# Nanobody variants against ribosomal RNA small subunit methyltransferase E

The starting design is a nanobody that sets its three binding loops, CDR1 to CDR3, against a helix and the neighbouring strands and loops of ribosomal RNA small subunit methyltransferase E from Bacillales. All structures and outcomes here are computed predictions, and real binding may differ.

Target sequence: MQRYFVKPEQMTENDVVITGEDVKHISKVVRLEPGSHIECLNNQGRRTHCRIRSVDKESVAADILEDIESSPELPVYAAVAQALIKGDNLDLVVQKGTELGARSFLLFAAGRSVVKWDSSKVEKKLQRLRKIAKEAAEQSGRQYIPDISYYASTRDMMEEASTYEASLYLDEETAKSGEHHAAADIFSSRPASILALIGPEGGISRDEAQALDQSGCRPVSLGPRILRSESASLYFLSALSYHYEILR

Starting nanobody: AVQLQASGGGFVQPGGSLRLSCAASGFTRDVNLVGWFRQAPGKEREFVSAIVLNKDTTYYADSVKGRFTISRDNSKNTVYLQMNSLRAEDTATYYCAARIPGRHFRYDYAYWGQGTQVTVSS

Residues are numbered sequentially along each chain, without an antibody numbering scheme.

The target helix presents Glu159 and Glu160, which form salt bridges with the binder's Arg106 and Arg99, respectively. Nearby, target Thr163 is surrounded by the binder's Leu33, Val52, Tyr59 and Phe105. CDR2 meets the end of this helix, while CDR3 reaches across to the target's strand residues Tyr77, Asp147 and Tyr151.

Each variant is built on the current lead and compared with it, beginning with this design.

## Arg29Lys and Arg99Glu

Problem: What happens when the binder takes Arg29Lys in CDR1 and Arg99Glu in CDR3?

Solution: Predicted binding is greatly reduced. Arg29 hydrogen-bonds to the backbone of target Arg190, while Arg99 pairs with target Glu160 and bonds to Thr163. The variant has no reliable placement. Repulsion between the new glutamate and Glu160 is a plausible cause, but the two mutations are not separated.

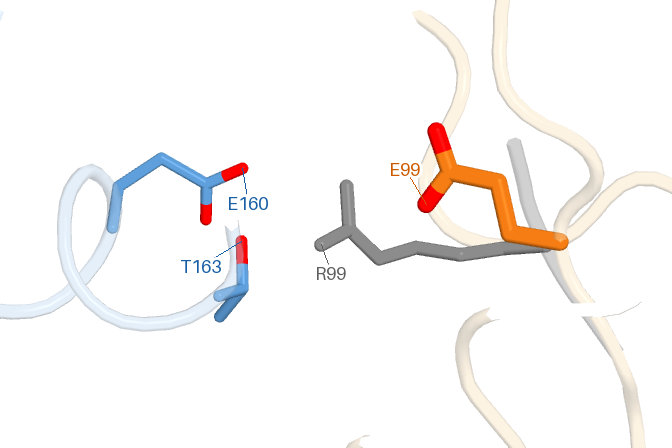
Arg99Glu overlaid on the earlier pose near target Glu160 and Thr163, with the old side chain gray, the new one orange and target residues blue. The close-ups each come from a single predicted structure, whose polar contacts are dashed; the text goes by what most predictions agree on, which may be fewer bonds.

## Phe105Ser

Problem: How does Phe105Ser in CDR3 affect the design?

Solution: It is predicted to weaken binding sharply. The phenylalanine ring lies against target Glu159, Glu160 and Thr163. Serine is probably too small and polar to cover the carbon-rich parts of these residues, and the model cannot settle on a bound arrangement.

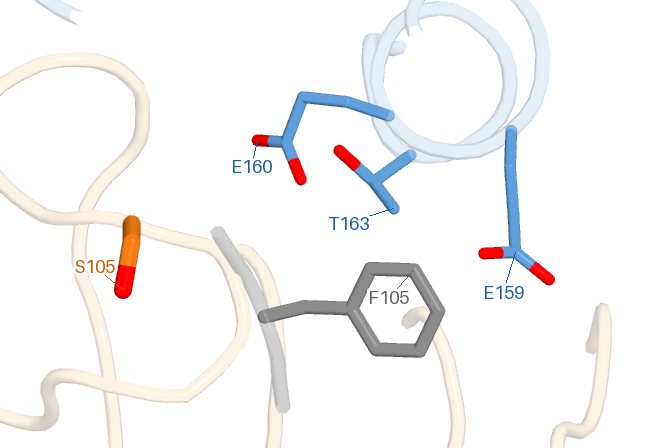
Phe105Ser overlaid on the earlier pose, with target Glu159, Glu160 and Thr163.

## Gly102Tyr

Problem: What follows from Gly102Tyr in CDR3?

Solution: The variant is far less likely to bind, by the model. Gly102 bonds through its backbone to target Tyr164. No dependable pose emerges with tyrosine, whose ring may crowd the interface or prevent a turn that glycine allows.

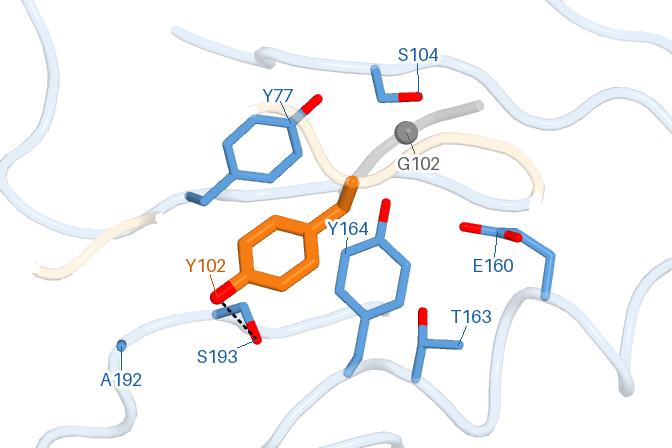
Gly102Tyr among target residues including Tyr77, Glu160 and Tyr164.

## His104Val

Problem: How does the binder respond to His104Val in CDR3?

Solution: Predicted affinity decreases. His104 rests against target Tyr151, and a short, branched valine may be a poor substitute for that contact between rings. The variant's own contacts are too uncertain to describe.

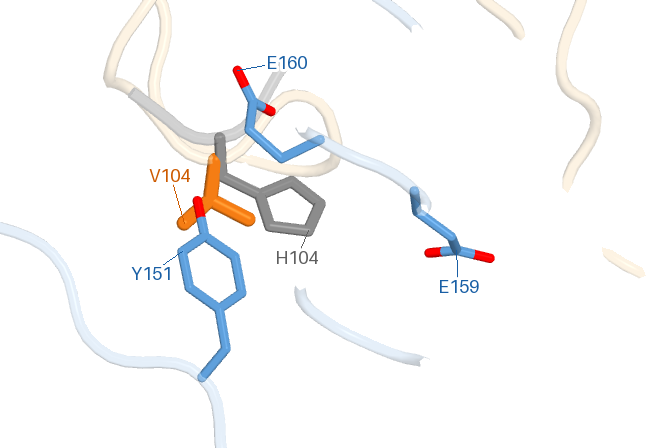
His104Val beside target Tyr151, Glu159 and Glu160.

## Phe105His

Problem: What does exchanging one ring for another, with Phe105His, do?

Solution: Predicted binding is much reduced, and the model finds no convincing complex. Histidine is smaller and more polar than phenylalanine, which suggests that this patch of the target helix needs hydrophobic coverage as well as a flat shape.

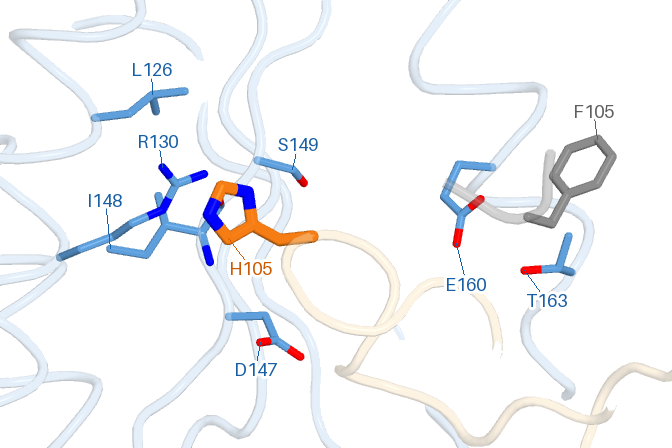
Phe105His overlaid on the earlier pose, with target residues including Arg130, Asp147, Glu160 and Thr163.

## Lys55Val

Problem: What is the effect of Lys55Val in CDR2?

Solution: The mutation is predicted to weaken binding. Lys55 hydrogen-bonds to the backbone of target Ser162 and Tyr164 and lies against Glu165. Valine has neither the reach nor the amino group to cap the helix end in this way, a likely explanation, although its pose is unresolved.

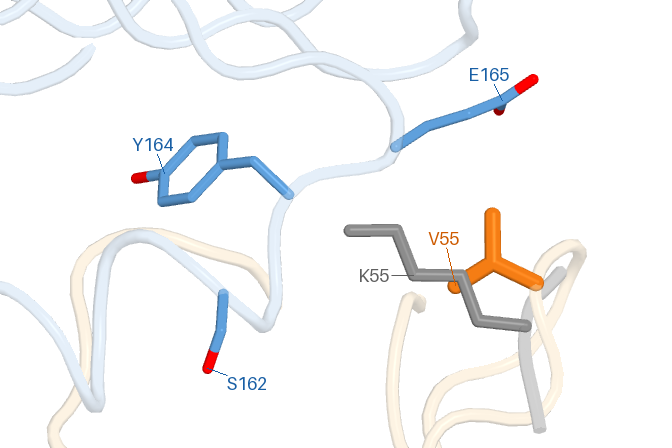
Lys55Val with target Ser162, Tyr164 and Glu165.

## Arg103Gly

Problem: How does Arg103Gly in the binder's CDR3 compare with the current lead?

Solution: Predicted affinity increases greatly, and this variant becomes the current lead. The arginine's salt bridge to target Asp147 gives way to hydrogen bonds from the glycine backbone to target Asp147, Ser149 and Tyr151. Binder His104 also gains a bond to target Glu159, while binder Arg99 and Gly102 lose theirs to target Thr163 and Tyr164. Removing the side chain probably lets the loop lie closer to the strands, outweighing those losses.

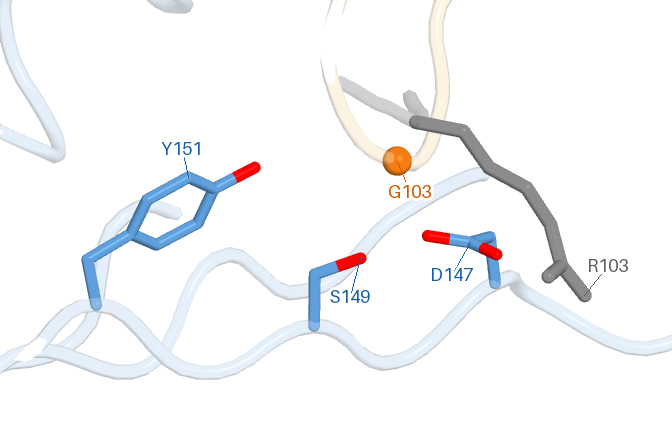
Arg103Gly beside target Asp147, Ser149 and Tyr151.

## Thr28Asn and Ala110Asn

Problem: What comes of combining Thr28Asn in CDR1 with Ala110Asn in CDR3?

Solution: Predicted binding is improved, and both mutations join Arg103Gly in the current lead. Neither position touches the target consistently, before or after, and binder Arg29 loses its contact with target Ala192. The contacts do not explain the gain.

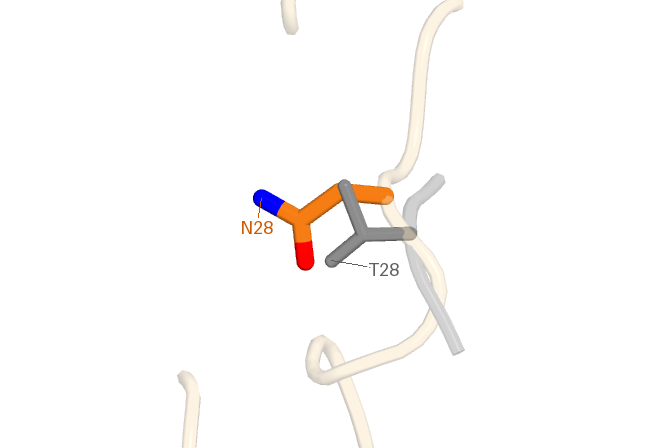
Thr28Asn, with no target residue close enough to draw.

## Phe105His with Gly103 in place

Problem: How does Phe105His fare now that CDR3 has changed?

Solution: Predicted affinity again decreases steeply. Phe105 covers the helix and now also bonds through its backbone to target Glu160, whereas histidine makes no lasting contact. Binder His104 leaves target Tyr151 and Glu159 for Arg130, suggesting that Phe105 helps position the surrounding loop.

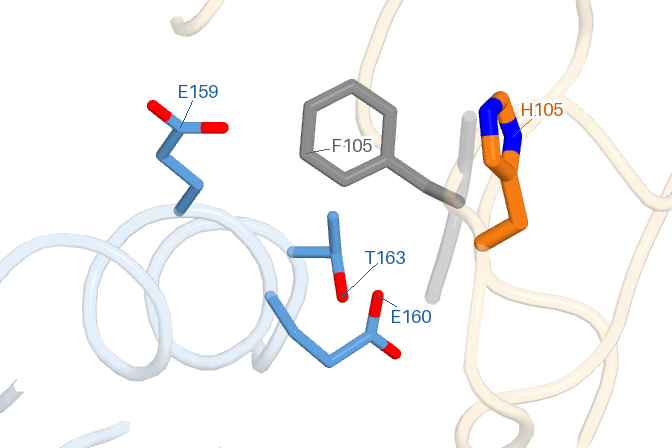
Phe105His with target Glu159, Glu160 and Thr163.

## Pro101Ala and Phe105Asn

Problem: What do Pro101Ala and Phe105Asn do together in CDR3?

Solution: By the model, this variant is much less likely to bind, and its position on the target is uncertain. It gives up both the proline ring that sits against target Tyr77 and Tyr164 and the phenyl ring on the helix. Earlier variants suggest that losing Phe105 could be enough, so the proline's share is unknown.

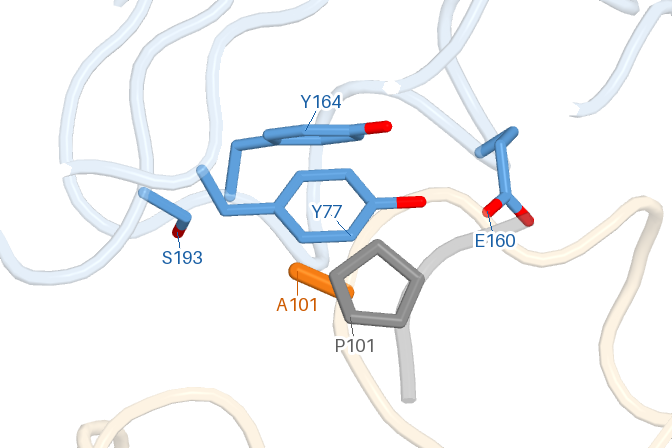
Pro101Ala near target Tyr77, Glu160, Tyr164 and Ser193.

## Val52Asn and Arg106Gly

Problem: What results from Val52Asn in CDR2 together with Arg106Gly in CDR3?

Solution: The pair is predicted to weaken binding greatly. Asn52 replaces valine's packing against target Thr163 with a hydrogen bond to its backbone, while Gly106 loses the salt bridge to target Glu159. Binder Lys55 and Tyr59 also lose their bonds to the backbone of target Ser162. This variant alone cannot show which mutation is responsible.

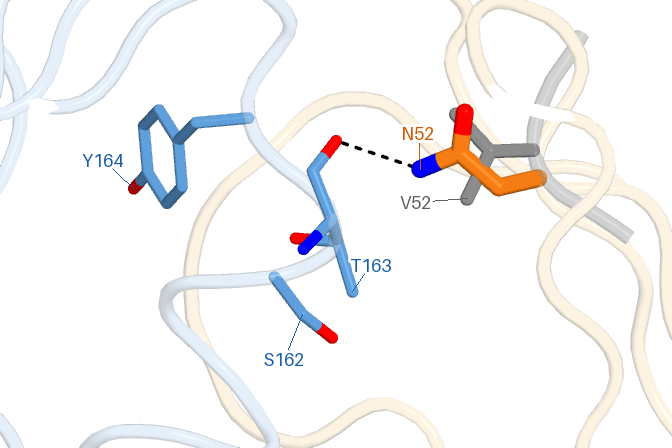
Val52Asn with target Ser162, Thr163 and Tyr164.

## Asn54Tyr and Lys55His

Problem: How do the neighbouring CDR2 mutations Asn54Tyr and Lys55His play out?

Solution: Predicted binding is essentially unchanged, and neither is kept. Asn54 only grazes the target, whereas Tyr54 lies against target Tyr164, Glu165, Ala192 and Ser193 and bonds to the last. His55 keeps lysine's bond to the backbone of target Tyr164 but loses the one to Ser162. Gains and losses may cancel.

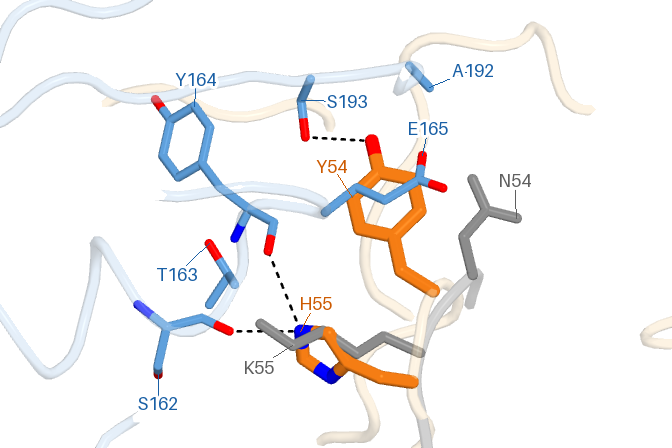
Asn54Tyr and Lys55His with target residues including Ser162, Tyr164, Glu165 and Ser193.

## Tyr59Asp and Arg99Lys

Problem: What happens with Tyr59Asp in CDR2 and Arg99Lys in CDR3?

Solution: Predicted affinity decreases by a wide margin. Asp59 loses tyrosine's contacts with target Ser162 and Thr163, and Lys99 only brushes target Glu160, where arginine forms a salt bridge. The bridge from binder Arg106 to target Glu159 also disappears. Both the added negative charge near an acidic helix and lysine's shorter reach may contribute.

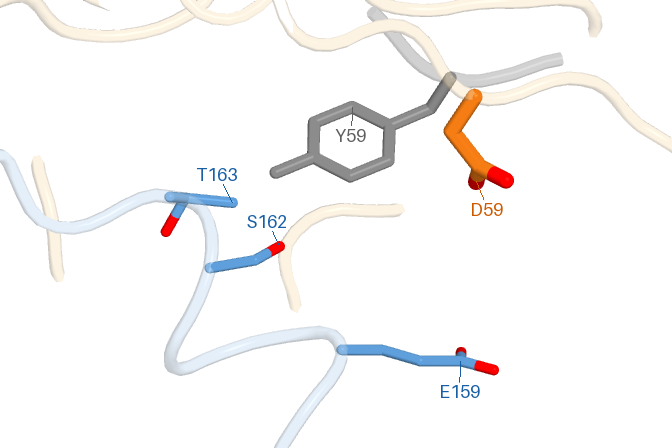
Tyr59Asp beside target Glu159, Ser162 and Thr163.

## Tyr59His and Gly102Val

Problem: How does the design fare with Tyr59His in CDR2 and Gly102Val in CDR3?

Solution: Predicted binding is reduced. His59 still bonds to target Ser162, but loses the bond to its backbone and the packing against Thr163. Val102 rests on target Asp147, while binder Gly103 and His104 lose bonds to target Ser149 and Glu159. Valine may displace the loop, though either mutation could carry the cost.

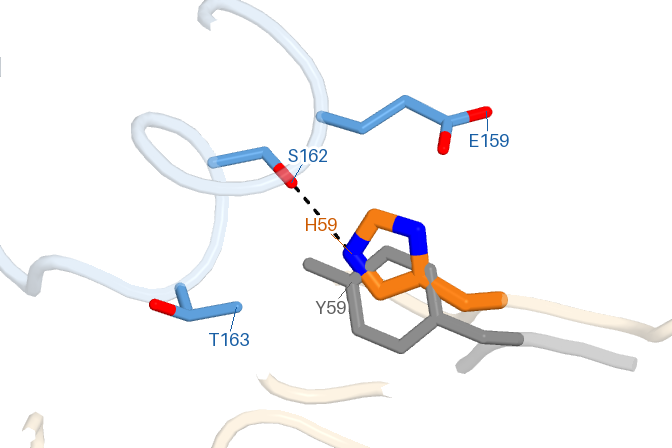
Tyr59His beside target Glu159, Ser162 and Thr163.

## Val52Asn

Problem: What does Val52Asn do on its own?

Solution: It is predicted to strengthen binding and enters the current lead. Packing against target Thr163 again becomes a hydrogen bond to its backbone, this time with no losses elsewhere. The amide probably satisfies an exposed backbone group at the helix end. This points to Arg106Gly as the harmful mutation in the earlier pair.

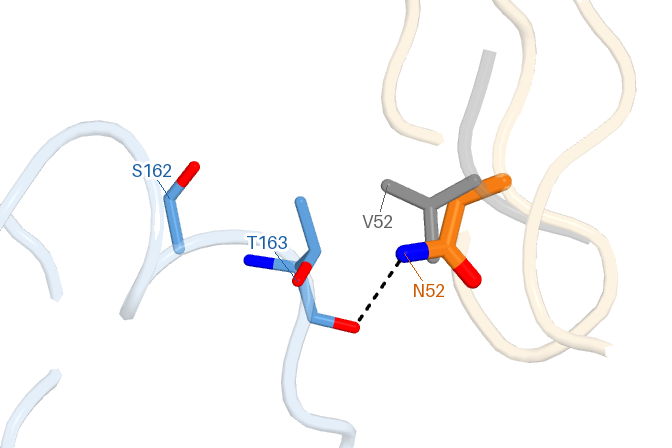
Val52Asn with target Ser162 and Thr163.

## Arg106Lys

Problem: What is the effect of Arg106Lys in CDR3?

Solution: Predicted affinity stays about the same, and the current lead keeps arginine. Lysine loses the salt bridge and packing with target Glu159, while the backbone of binder Gly102 gains a bond to target Glu160. The bridge itself therefore seems dispensable. Glycine's apparent cost at position 106 may instead reflect lost positive charge or a looser loop.

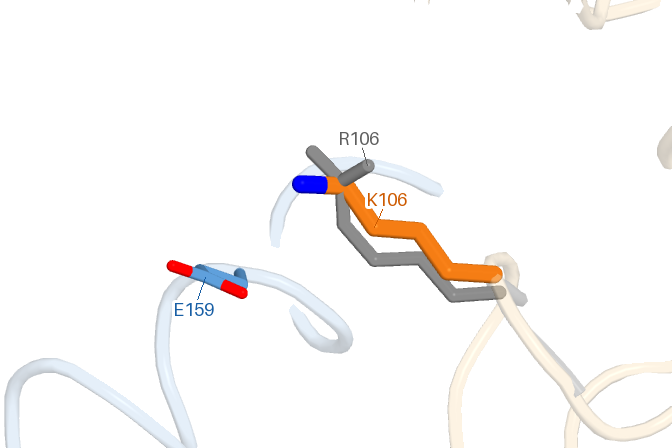
Arg106Lys near target Glu159.

## The final design and what the target wants

The best design carries Thr28Asn, Val52Asn, Arg103Gly and Ala110Asn. Its interface is modelled with confidence, and its predicted binding is greatly improved over the start.

Final nanobody: AVQLQASGGGFVQPGGSLRLSCAASGFNRDVNLVGWFRQAPGKEREFVSAINLNKDTTYYADSVKGRFTISRDNSKNTVYLQMNSLRAEDTATYYCAARIPGGHFRYDYNYWGQGTQVTVSS

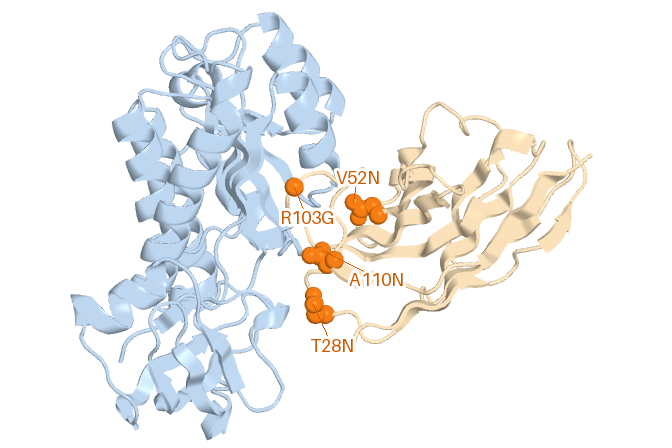
The whole final complex, with the target pale blue, the binder pale orange and side chains that differ from the start as orange spheres.

The predictions favor a CDR3 that covers the target helix and lies close to the adjacent strands. That means hydrophobic Phe105 on the helix, His104 against target Tyr151 and Glu159, and glycine at binder positions 102 and 103, the latter bonding to the strands through its backbone. Arg99 opposite target Glu160 and Pro101 against target Tyr77 and Tyr164 look worth keeping, although neither is changed alone. Binder position 106 accepts arginine or lysine.

In CDR2, the model prefers side chains that hydrogen-bond to the end of the helix: Asn52, Lys55 and probably Tyr59. Asparagines at binder positions 28 and 110 are favored as a pair, for reasons the contacts leave open.

The predictions argue against small or polar residues at binder position 105, bulk at 102, arginine at 103, and valine at 55 or 104. Less directly, they also disfavor glycine at 106 and acidic side chains facing the helix's glutamates.